# A nanobody against holo-[acyl-carrier-protein] synthase

The target is holo-[acyl-carrier-protein] synthase from Ramlibacter: MWATLPAVVGLGIDLVHIPRIEESLRAFGDAFATRLFTEREQADARAVPGREAEGFALRFAVKEATIKALSLSDDGVNWREMEVVAGTGGACRLVLHGVARDKARELGVARALVCWSHEGAYAMATVAAVSDTVGSGR

The starting binder is a 115-residue nanobody: EVQLVESGGGLVQAGESLRLSCAASGSIPKPHYMGWYRQPPGKQREGVAAIFIGGPTIYAESVKGRFAISKANAKNTVYLQMNSLRPEDTAVYYCKVSTRTGRYWGQGTQVTVSS

Computed backbone of the complex, before any changes:
Amino acid sequence: MWATLPAVVGLGIDLVHIPRIEESLRAFGDAFATRLFTEREQADARAVPGREAEGFALRFAVKEATIKALSLSDDGVNWREMEVVAGTGGACRLVLHGVARDKARELGVARALVCWSHEGAYAMATVAAVSDTVGSGR
Amino acid sequence: EVQLVESGGGLVQAGESLRLSCAASGSIPKPHYMGWYRQPPGKQREGVAAIFIGGPTIYAESVKGRFAISKANAKNTVYLQMNSLRPEDTAVYYCKVSTRTGRYWGQGTQVTVSS
């Protein structure tokens, strides 16, 4: 073979209706926010006044997409362990902690690539789990 | 049209338990959210517990450790187990189910906790 390319070993997408996140924030307040999001994620989601529900919905979509990309079970994953970190230029990255990180390592995932967007009442995210080497089970 | 029907409410003494059930009269395609809300006398409706499908359960701080939400997929039913009940848990309890295209509410069931 003339080149070794990283392989996508998992892929997830999720679409989130922003008003549902807004309703959850209204109904449960900090219980919703602290159960699913780290302190950094909450601060970042609230950084633009008046668009907090959108910020939370985008991060919610990333976490859902991550669960799909890594085939995580509801029982085995603390959602705060799939931490979304805002970057420059509207980019974001995914930092895995604890059990989520251990599971990714077992699957041979070297990094996760994240893309997100919103339009109208919807937030969407995709997550690609990428290995170090082609054909590695690690 | 799908209707949600709550049952299991009633009058109990403080410290006792109740289990609320919420059953759909028809098929609800691919629910994303199932939750319990309550409206105490003279107060606004507040969230109690929720399941985000594919995600965690969430509880209001006032009920955490005492209440447990669960679902029975085969029966299309969501439950609220309420332990160590207090007089301040007195309220009308409503279930809610949301899908991508719709929201469904029950008519409510009364829970009254005497001291």

The site is largely helical. It combines a hydrophobic surface, formed by target Phe28, Phe32, Leu36, Phe60 and Trp79, with charged residues such as Arg20, Glu23 and Arg35. At the start, the binder's CDR2 loop covers the hydrophobic surface, its framework Tyr37 rests against target Ala27, and its CDR3 Lys96 forms a salt bridge with target Glu23.

All structures and shifts in binding described here are computed predictions, not experimental observations. Residues are numbered sequentially along each chain, without an antibody numbering scheme. Each step alters the current lead, the best design so far.

## 1. H32F+F52Y

Predicted binding rises with H32F+F52Y. In CDR1, the binder's His32 only grazes target Arg20, whereas Phe32 lies against Arg20, Ile21 and Phe60. In CDR2, Tyr52 keeps the old ring's contacts with target Phe32 and Phe60 and adds packing and a hydrogen bond with Ser24. Elsewhere, binder Ser98 gains a hydrogen bond to target Arg20, while binder Arg103 comes close to that residue's like charge.

Fuller nonpolar packing and a well-placed hydroxyl could each help, and their contributions cannot be separated. Both changes are carried forward.

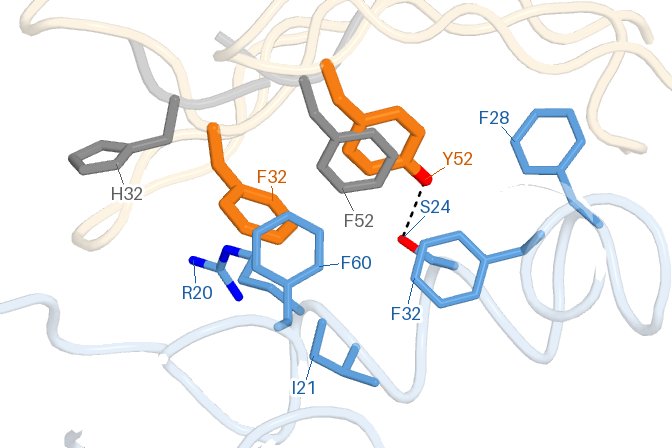
H32F+F52Y among target Arg20, Ile21, Ser24, Phe32 and Phe60, with old side chains gray, new ones orange and target residues blue. In every panel, a dashed line is a polar contact in that particular model; the discussion ignores those that don't recur across predictions.

## 2. A50S

A50S is flagged for a possible loss of predicted affinity. This CDR2 position touches target Phe28 as either alanine or serine, although binder Arg103 loses its packing against target Arg20. A plausible cost is that the hydroxyl sheds water beside an aromatic ring without gaining a hydrogen bond to the target. The current lead keeps Ala50.

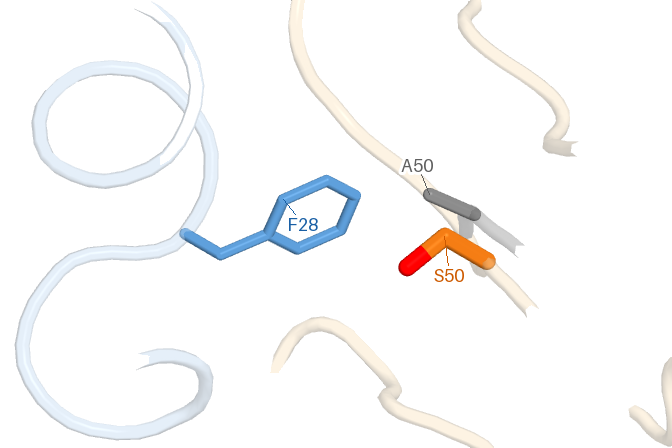
A50S beside target Phe28.

## 3. T99E

Against the current lead, T99E is predicted to bind about equally well. Both threonine and glutamate at this CDR3 position hydrogen-bond to target Arg20 through the backbone. The new carboxylate finds no salt bridge, which may explain why the side chain matters so little. The change is not kept.

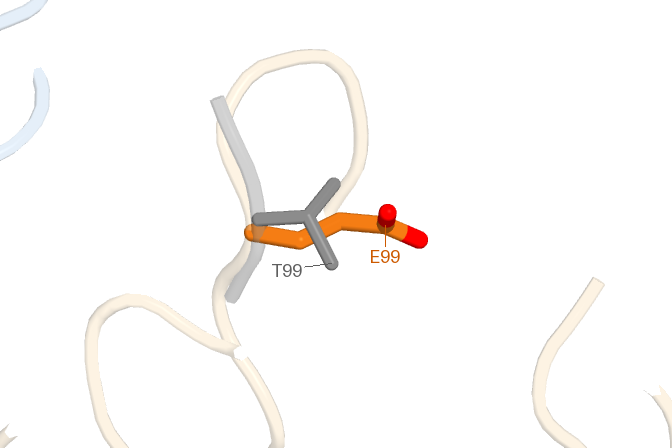
T99E, with no target residue near enough to be drawn.

## 4. I58V

Per the model, I58V probably boosts affinity for the target. Ile58 in the binder's CDR2 sits among target Phe28, Ala31, Phe32, Arg35 and Leu36. Valine, one carbon smaller, keeps all of these but Leu36. No new contact explains the gain, though the smaller branched side chain may fit with less strain. Val58 joins the current lead.

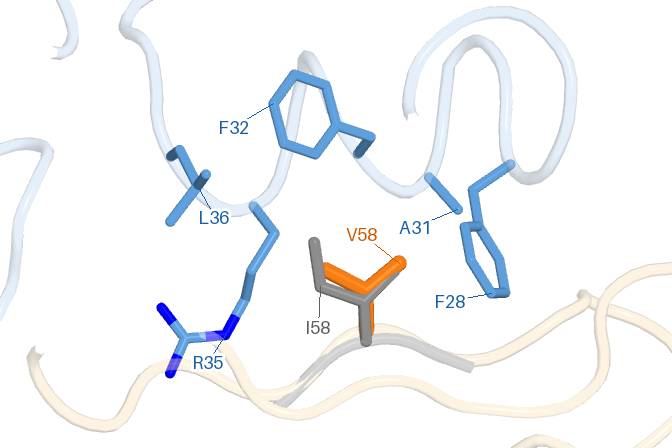
I58V among target Phe28, Ala31, Phe32, Arg35 and Leu36.

## 5. I53F+R100W+G102W

Given I53F+R100W+G102W, computed binding drops. In CDR2, Ile53 touches target Phe60, but Phe53 has no stable partner. In CDR3, Trp100 trades the arginine's contact with target Tyr122 for one with Leu15, and Trp102 loses the glycine's faint contact with target Arg20. Binder Arg103 also stops packing against Arg20.

The added aromatic bulk seems to find little surface that fits it, although no single change can be blamed. None is kept.

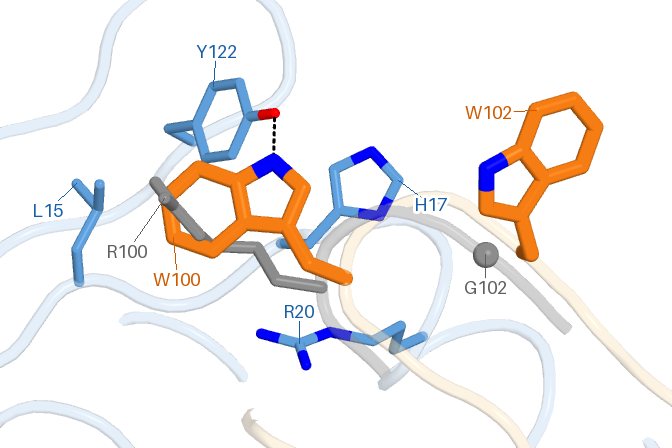
R100W+G102W near target Leu15, His17, Arg20 and Tyr122.

## 6. S98A+R100G+R103N

The prediction flags S98A+R100G+R103N as a possible affinity gain. All three lie in CDR3. Ala98 gives up the serine's hydrogen bond to target Arg20, and Gly100 exchanges packing against target Tyr122 for a backbone hydrogen bond to His17. Binder Arg103 has a salt bridge with target Glu23 but crowds the positive Arg20; Asn103 forfeits the bridge and hydrogen-bonds to Arg20 instead. Binder Phe32 also reaches target Val16.

Relief of charge repulsion and a more pliable backbone may together outweigh the lost bonds. All three changes are carried forward.

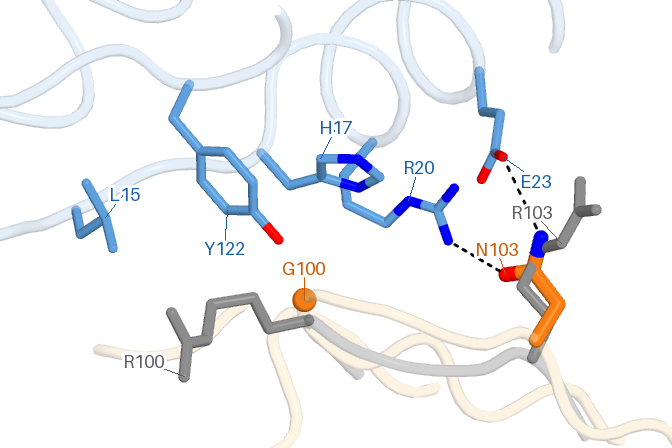
R100G+R103N near target His17, Arg20, Glu23 and Tyr122.

## 7. Y33D+I53R+T57L

Compared with the current lead, Y33D+I53R+T57L is predicted to bind far more weakly. In CDR1, Asp33 replaces the tyrosine's hydrogen bond to target Glu23 with a salt bridge to Arg20. Binder Arg53 leaves target Phe60 for salt bridges with Asp14 and Glu64, and Leu57 in CDR2 preserves the backbone hydrogen bond to target Arg35. Meanwhile, binder Phe32 comes away from target Val16, Arg20 and Ile21.

New salt bridges do not guarantee a better design. Here the rearrangement of CDR1 may cost more than they return, and the set is discarded.

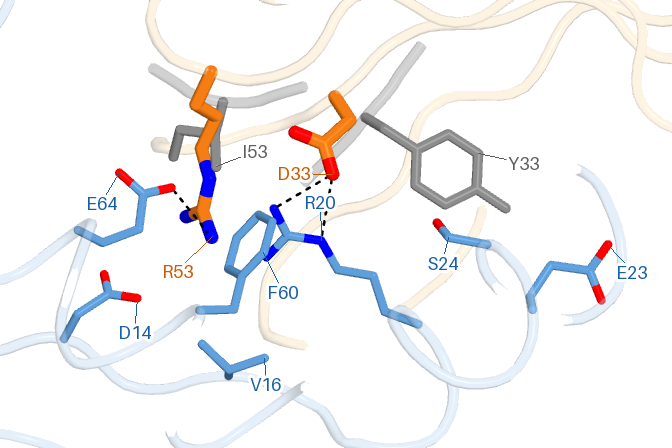
Y33D+I53R near target Asp14, Arg20, Glu23, Phe60 and Glu64.

## 8. K30G+Y33S+G54S

According to the model, K30G+Y33S+G54S probably lowers affinity sharply. Gly30 removes a CDR1 positive charge from beside target Lys68, and Ser54 in CDR2 gains a hydrogen bond to target Glu64, which the glycine hardly reaches. However, binder Ser33 loses the bond to target Glu23, and binder Phe32 again parts from target Val16, Arg20 and Ile21.

Adding one glycine and removing another alters the shapes open to the loops, so the cost could lie in the backbone as well as in lost contacts. The current lead stands.

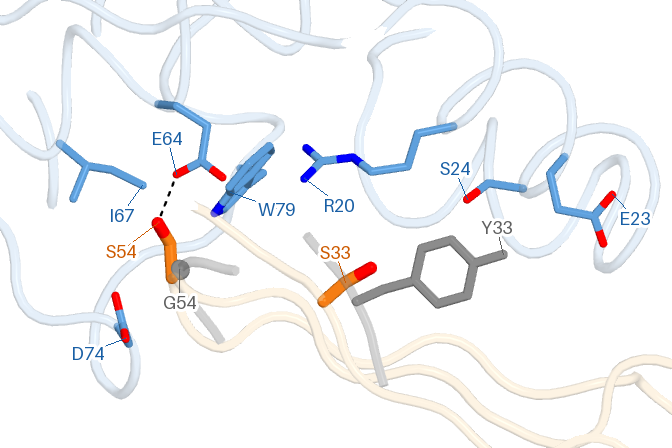
Y33S+G54S near target Arg20, Glu23, Glu64 and Trp79.

## 9. F32Y+Y33S+N103Q

Modelled binding stays about level with F32Y+Y33S+N103Q. Binder Tyr32 holds none of the phenylalanine's contacts, Ser33 hydrogen-bonds to target Arg20 in place of Glu23, and binder Gln103 loses the asparagine's bond to Arg20. CDR2 also resettles: Tyr52 leaves target Ser24 and gains Leu36 and Trp79, while binder Ile53 moves from target Phe60 to Ile67.

The new contacts may offset the losses, suggesting that the binder can do without Phe32 and Tyr33 in some arrangements. The changes are not kept.

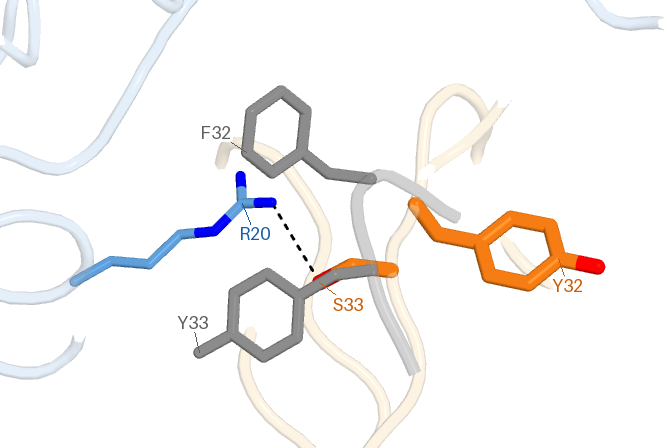
F32Y+Y33S near target Arg20, with the old binder laid onto the new pose.

## 10. F32Y+V58E+G100E

F32Y+V58E+G100E is flagged for a possible large loss of computed affinity. The model finds no reliable placement for this variant, so its contacts are unknown. In the current lead, binder Phe32 and Val58 supply nonpolar packing, and Gly100 bonds to target His17 through its backbone.

A carboxylate at binder position 58, beside target Phe28 and Phe32, is a reasonable suspect because burying a charge is costly, but this step does not isolate it. The variant is set aside.

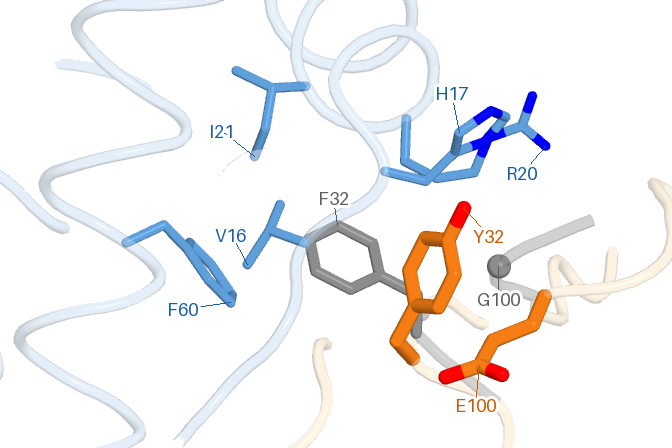
F32Y+G100E near target Val16, His17, Arg20, Ile21 and Phe60, with the variant laid onto the earlier design's pose.

## 11. Y52N+G100R+G102Y

Relative to the current lead, Y52N+G100R+G102Y is far weaker in predicted binding. Binder Asn52 hydrogen-bonds to target Arg20 but abandons the tyrosine's contacts with Ser24, Phe32 and Phe60. Binder Arg100 retains the backbone bond to target His17, and binder Tyr102 finds no lasting partner. Binder Phe32 loses target Val16, Arg20 and Ile21, while its neighbor Tyr33 moves against Arg20.

Removing a ring from the target's aromatic surface probably contributes, as may replacing the flexible CDR3 glycines. Nothing is carried forward.

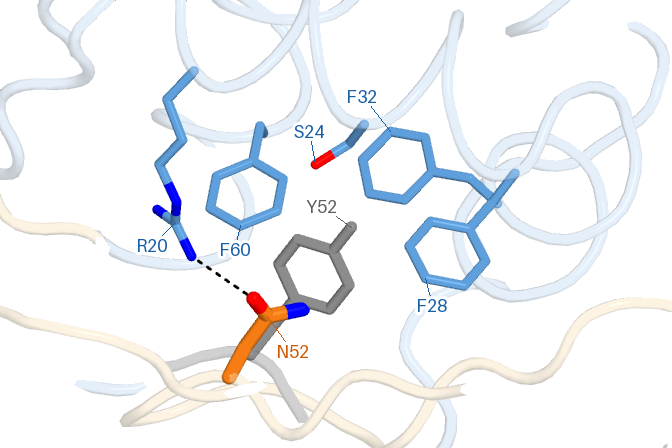
Y52N among target Arg20, Ser24, Phe28, Phe32 and Phe60.

## 12. T57I+G100E

Per the model, T57I+G100E probably leaves affinity much as it is. Binder Ile57 still hydrogen-bonds to target Arg35, and binder Glu100 to target His17. Both bonds use the binder's backbone, which likely explains the tolerance. This also makes G100E a less likely sole cause of the loss in step 10. The current lead is unchanged.

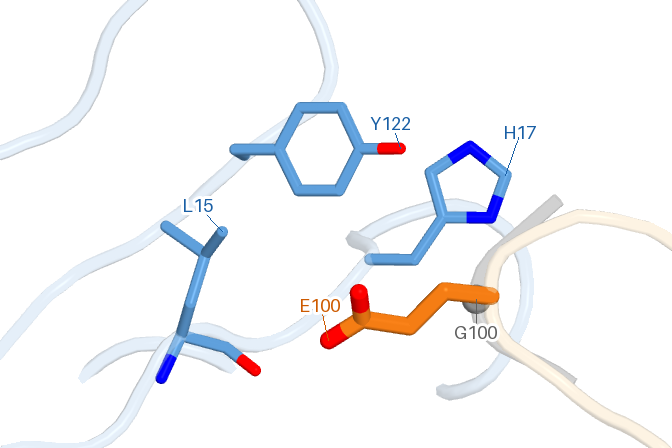
G100E near target Leu15, His17 and Tyr122.

## 13. Y33S+T57I+G102T

With Y33S+T57I+G102T, expected binding holds roughly steady. Binder Ser33 switches the hydrogen bond from target Glu23 to Arg20, binder Ile57 keeps the backbone bond to target Arg35, and binder Thr102 loses a glancing contact with Arg20.

The whole pose shifts. Binder Phe32 leaves target Val16, Arg20 and Ile21, while binder Pro31, Tyr37 and Tyr52 gain target Lys68, Phe28 and Leu36, respectively. As in step 9, fresh packing appears to compensate. The changes are not adopted.

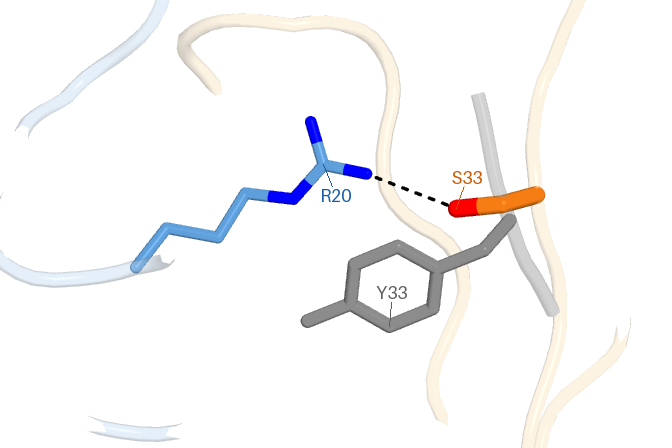
Y33S near target Arg20, with the old binder laid onto the new pose.

## 14. Y52K+I53S+T57A

The model flags Y52K+I53S+T57A as a possible large affinity loss. It yields no trustworthy bound structure, leaving only the old contacts to interpret. Binder Tyr52 and Ile53 both cover target Phe60, and the tyrosine also engages target Ser24 and Phe32. A charged lysine and a small polar serine are likely poor substitutes on this surface. Binder position 57, which bonds through its backbone, is less suspect. The current lead stays.

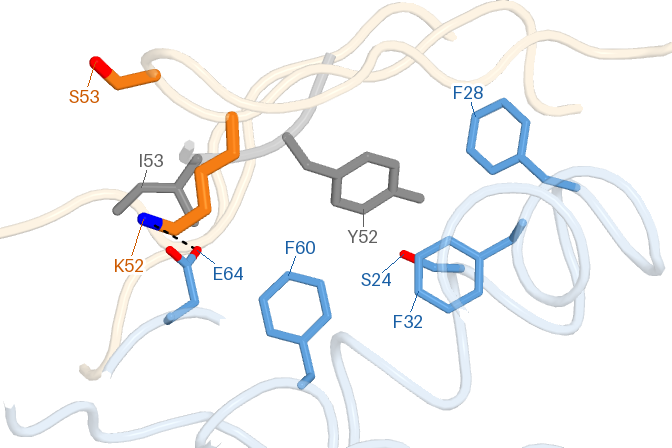
Y52K+I53S near target Ser24, Phe28, Phe32, Phe60 and Glu64.

## 15. P29S+I53R+T57L

Against the current lead, P29S+I53R+T57L is predicted to bind more strongly. Position 29 in CDR1 makes no persistent contact before or after, and binder Leu57 keeps the backbone bond to target Arg35. Binder Arg53 gives up target Phe60, forms salt bridges with Asp14 and Glu64, and hydrogen-bonds to the backbone of Leu15. Binder Gly54 gains backbone hydrogen bonds to target Glu64 and Trp79, and binder Tyr33 settles against target Glu23.

The arginine's match to the acidic patch is the likeliest source of the gain, though it is not tested alone. Step 7 shares I53R+T57L, so its loss now points toward Y33D, unless P29S has an unseen effect. All three changes are carried forward.

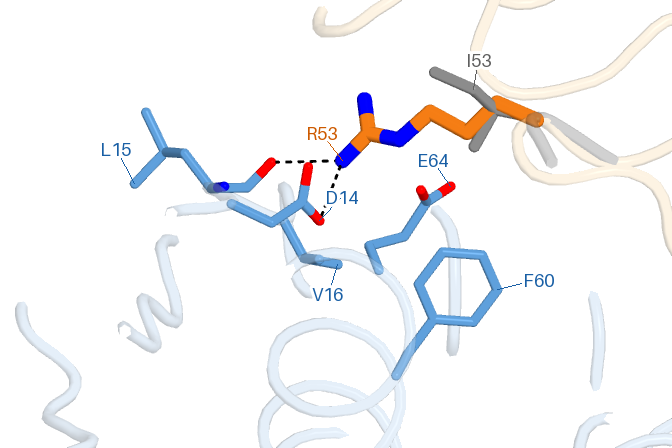
I53R near target Asp14, Leu15, Val16, Phe60 and Glu64.

## 16. F32L+Y59T+N103D

By the model's estimate, F32L+Y59T+N103D probably lowers affinity greatly. Binder Leu32 retains target Arg20 and Phe60 but misses Val16 and Ile21. In CDR2, Thr59 loses a marginal contact with target Phe28. Binder Asp103 turns the hydrogen bond with target Arg20 into a salt bridge but sits near the negative Glu23. Binder Tyr33 also loses its packing against Glu23, and binder Gly54 its bond to target Glu64.

Thinner packing and charge repulsion may both contribute. The changes are dropped.

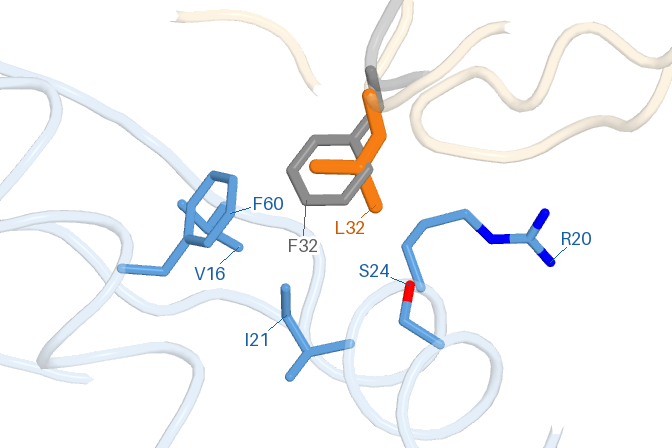
F32L among target Val16, Arg20, Ile21, Ser24 and Phe60.

## What the target asks of a binder

The best design comes from step 15. It carries P29S+H32F+F52Y+I53R+T57L+I58V+S98A+R100G+R103N, has a confidently modelled interface, and is predicted to bind far better than the start.

Final sequence: EVQLVESGGGLVQAGESLRLSCAASGSISKPFYMGWYRQPPGKQREGVAAIYRGGPLVYAESVKGRFAISKANAKNTVYLQMNSLRPEDTAVYYCKVATGTGNYWGQGTQVTVSS

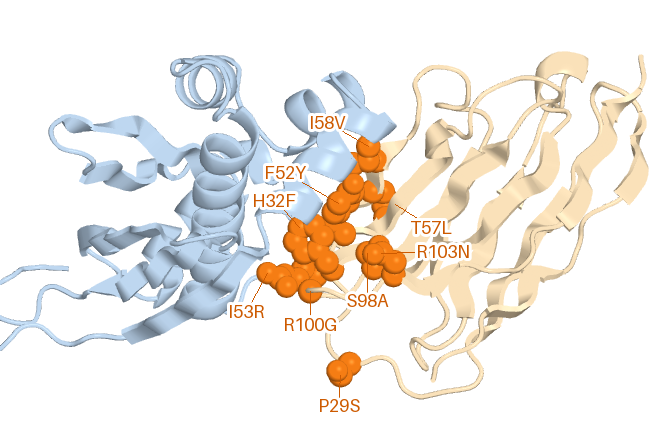
The final complex, with the target pale blue, the binder pale orange and side chains that differ from the start as orange spheres.

The predictions favor a nonpolar core: binder Phe32 against target Val16, Arg20, Ile21 and Phe60; binder Tyr52 against target Phe32 and Phe60, with a hydrogen bond to Ser24; and compact binder Ala50 and Val58 beside target Phe28. Around it, they favor binder Arg53 facing target Asp14 and Glu64, binder Tyr33 and Lys96 facing target Glu23, and a neutral binder Asn103, where either charge would meet its like in target Arg20 or Glu23. Binder positions 57, 99 and 100 bond through the backbone and tolerate some variety.

Designs tend to fare worse with polar replacements at binder positions 50 and 58, loss of the ring at 52, or bulky aromatics at 102. Most of these preferences are inferred from combined changes. Overall, the predictions favor adding polar contacts where the existing packing can stay in place.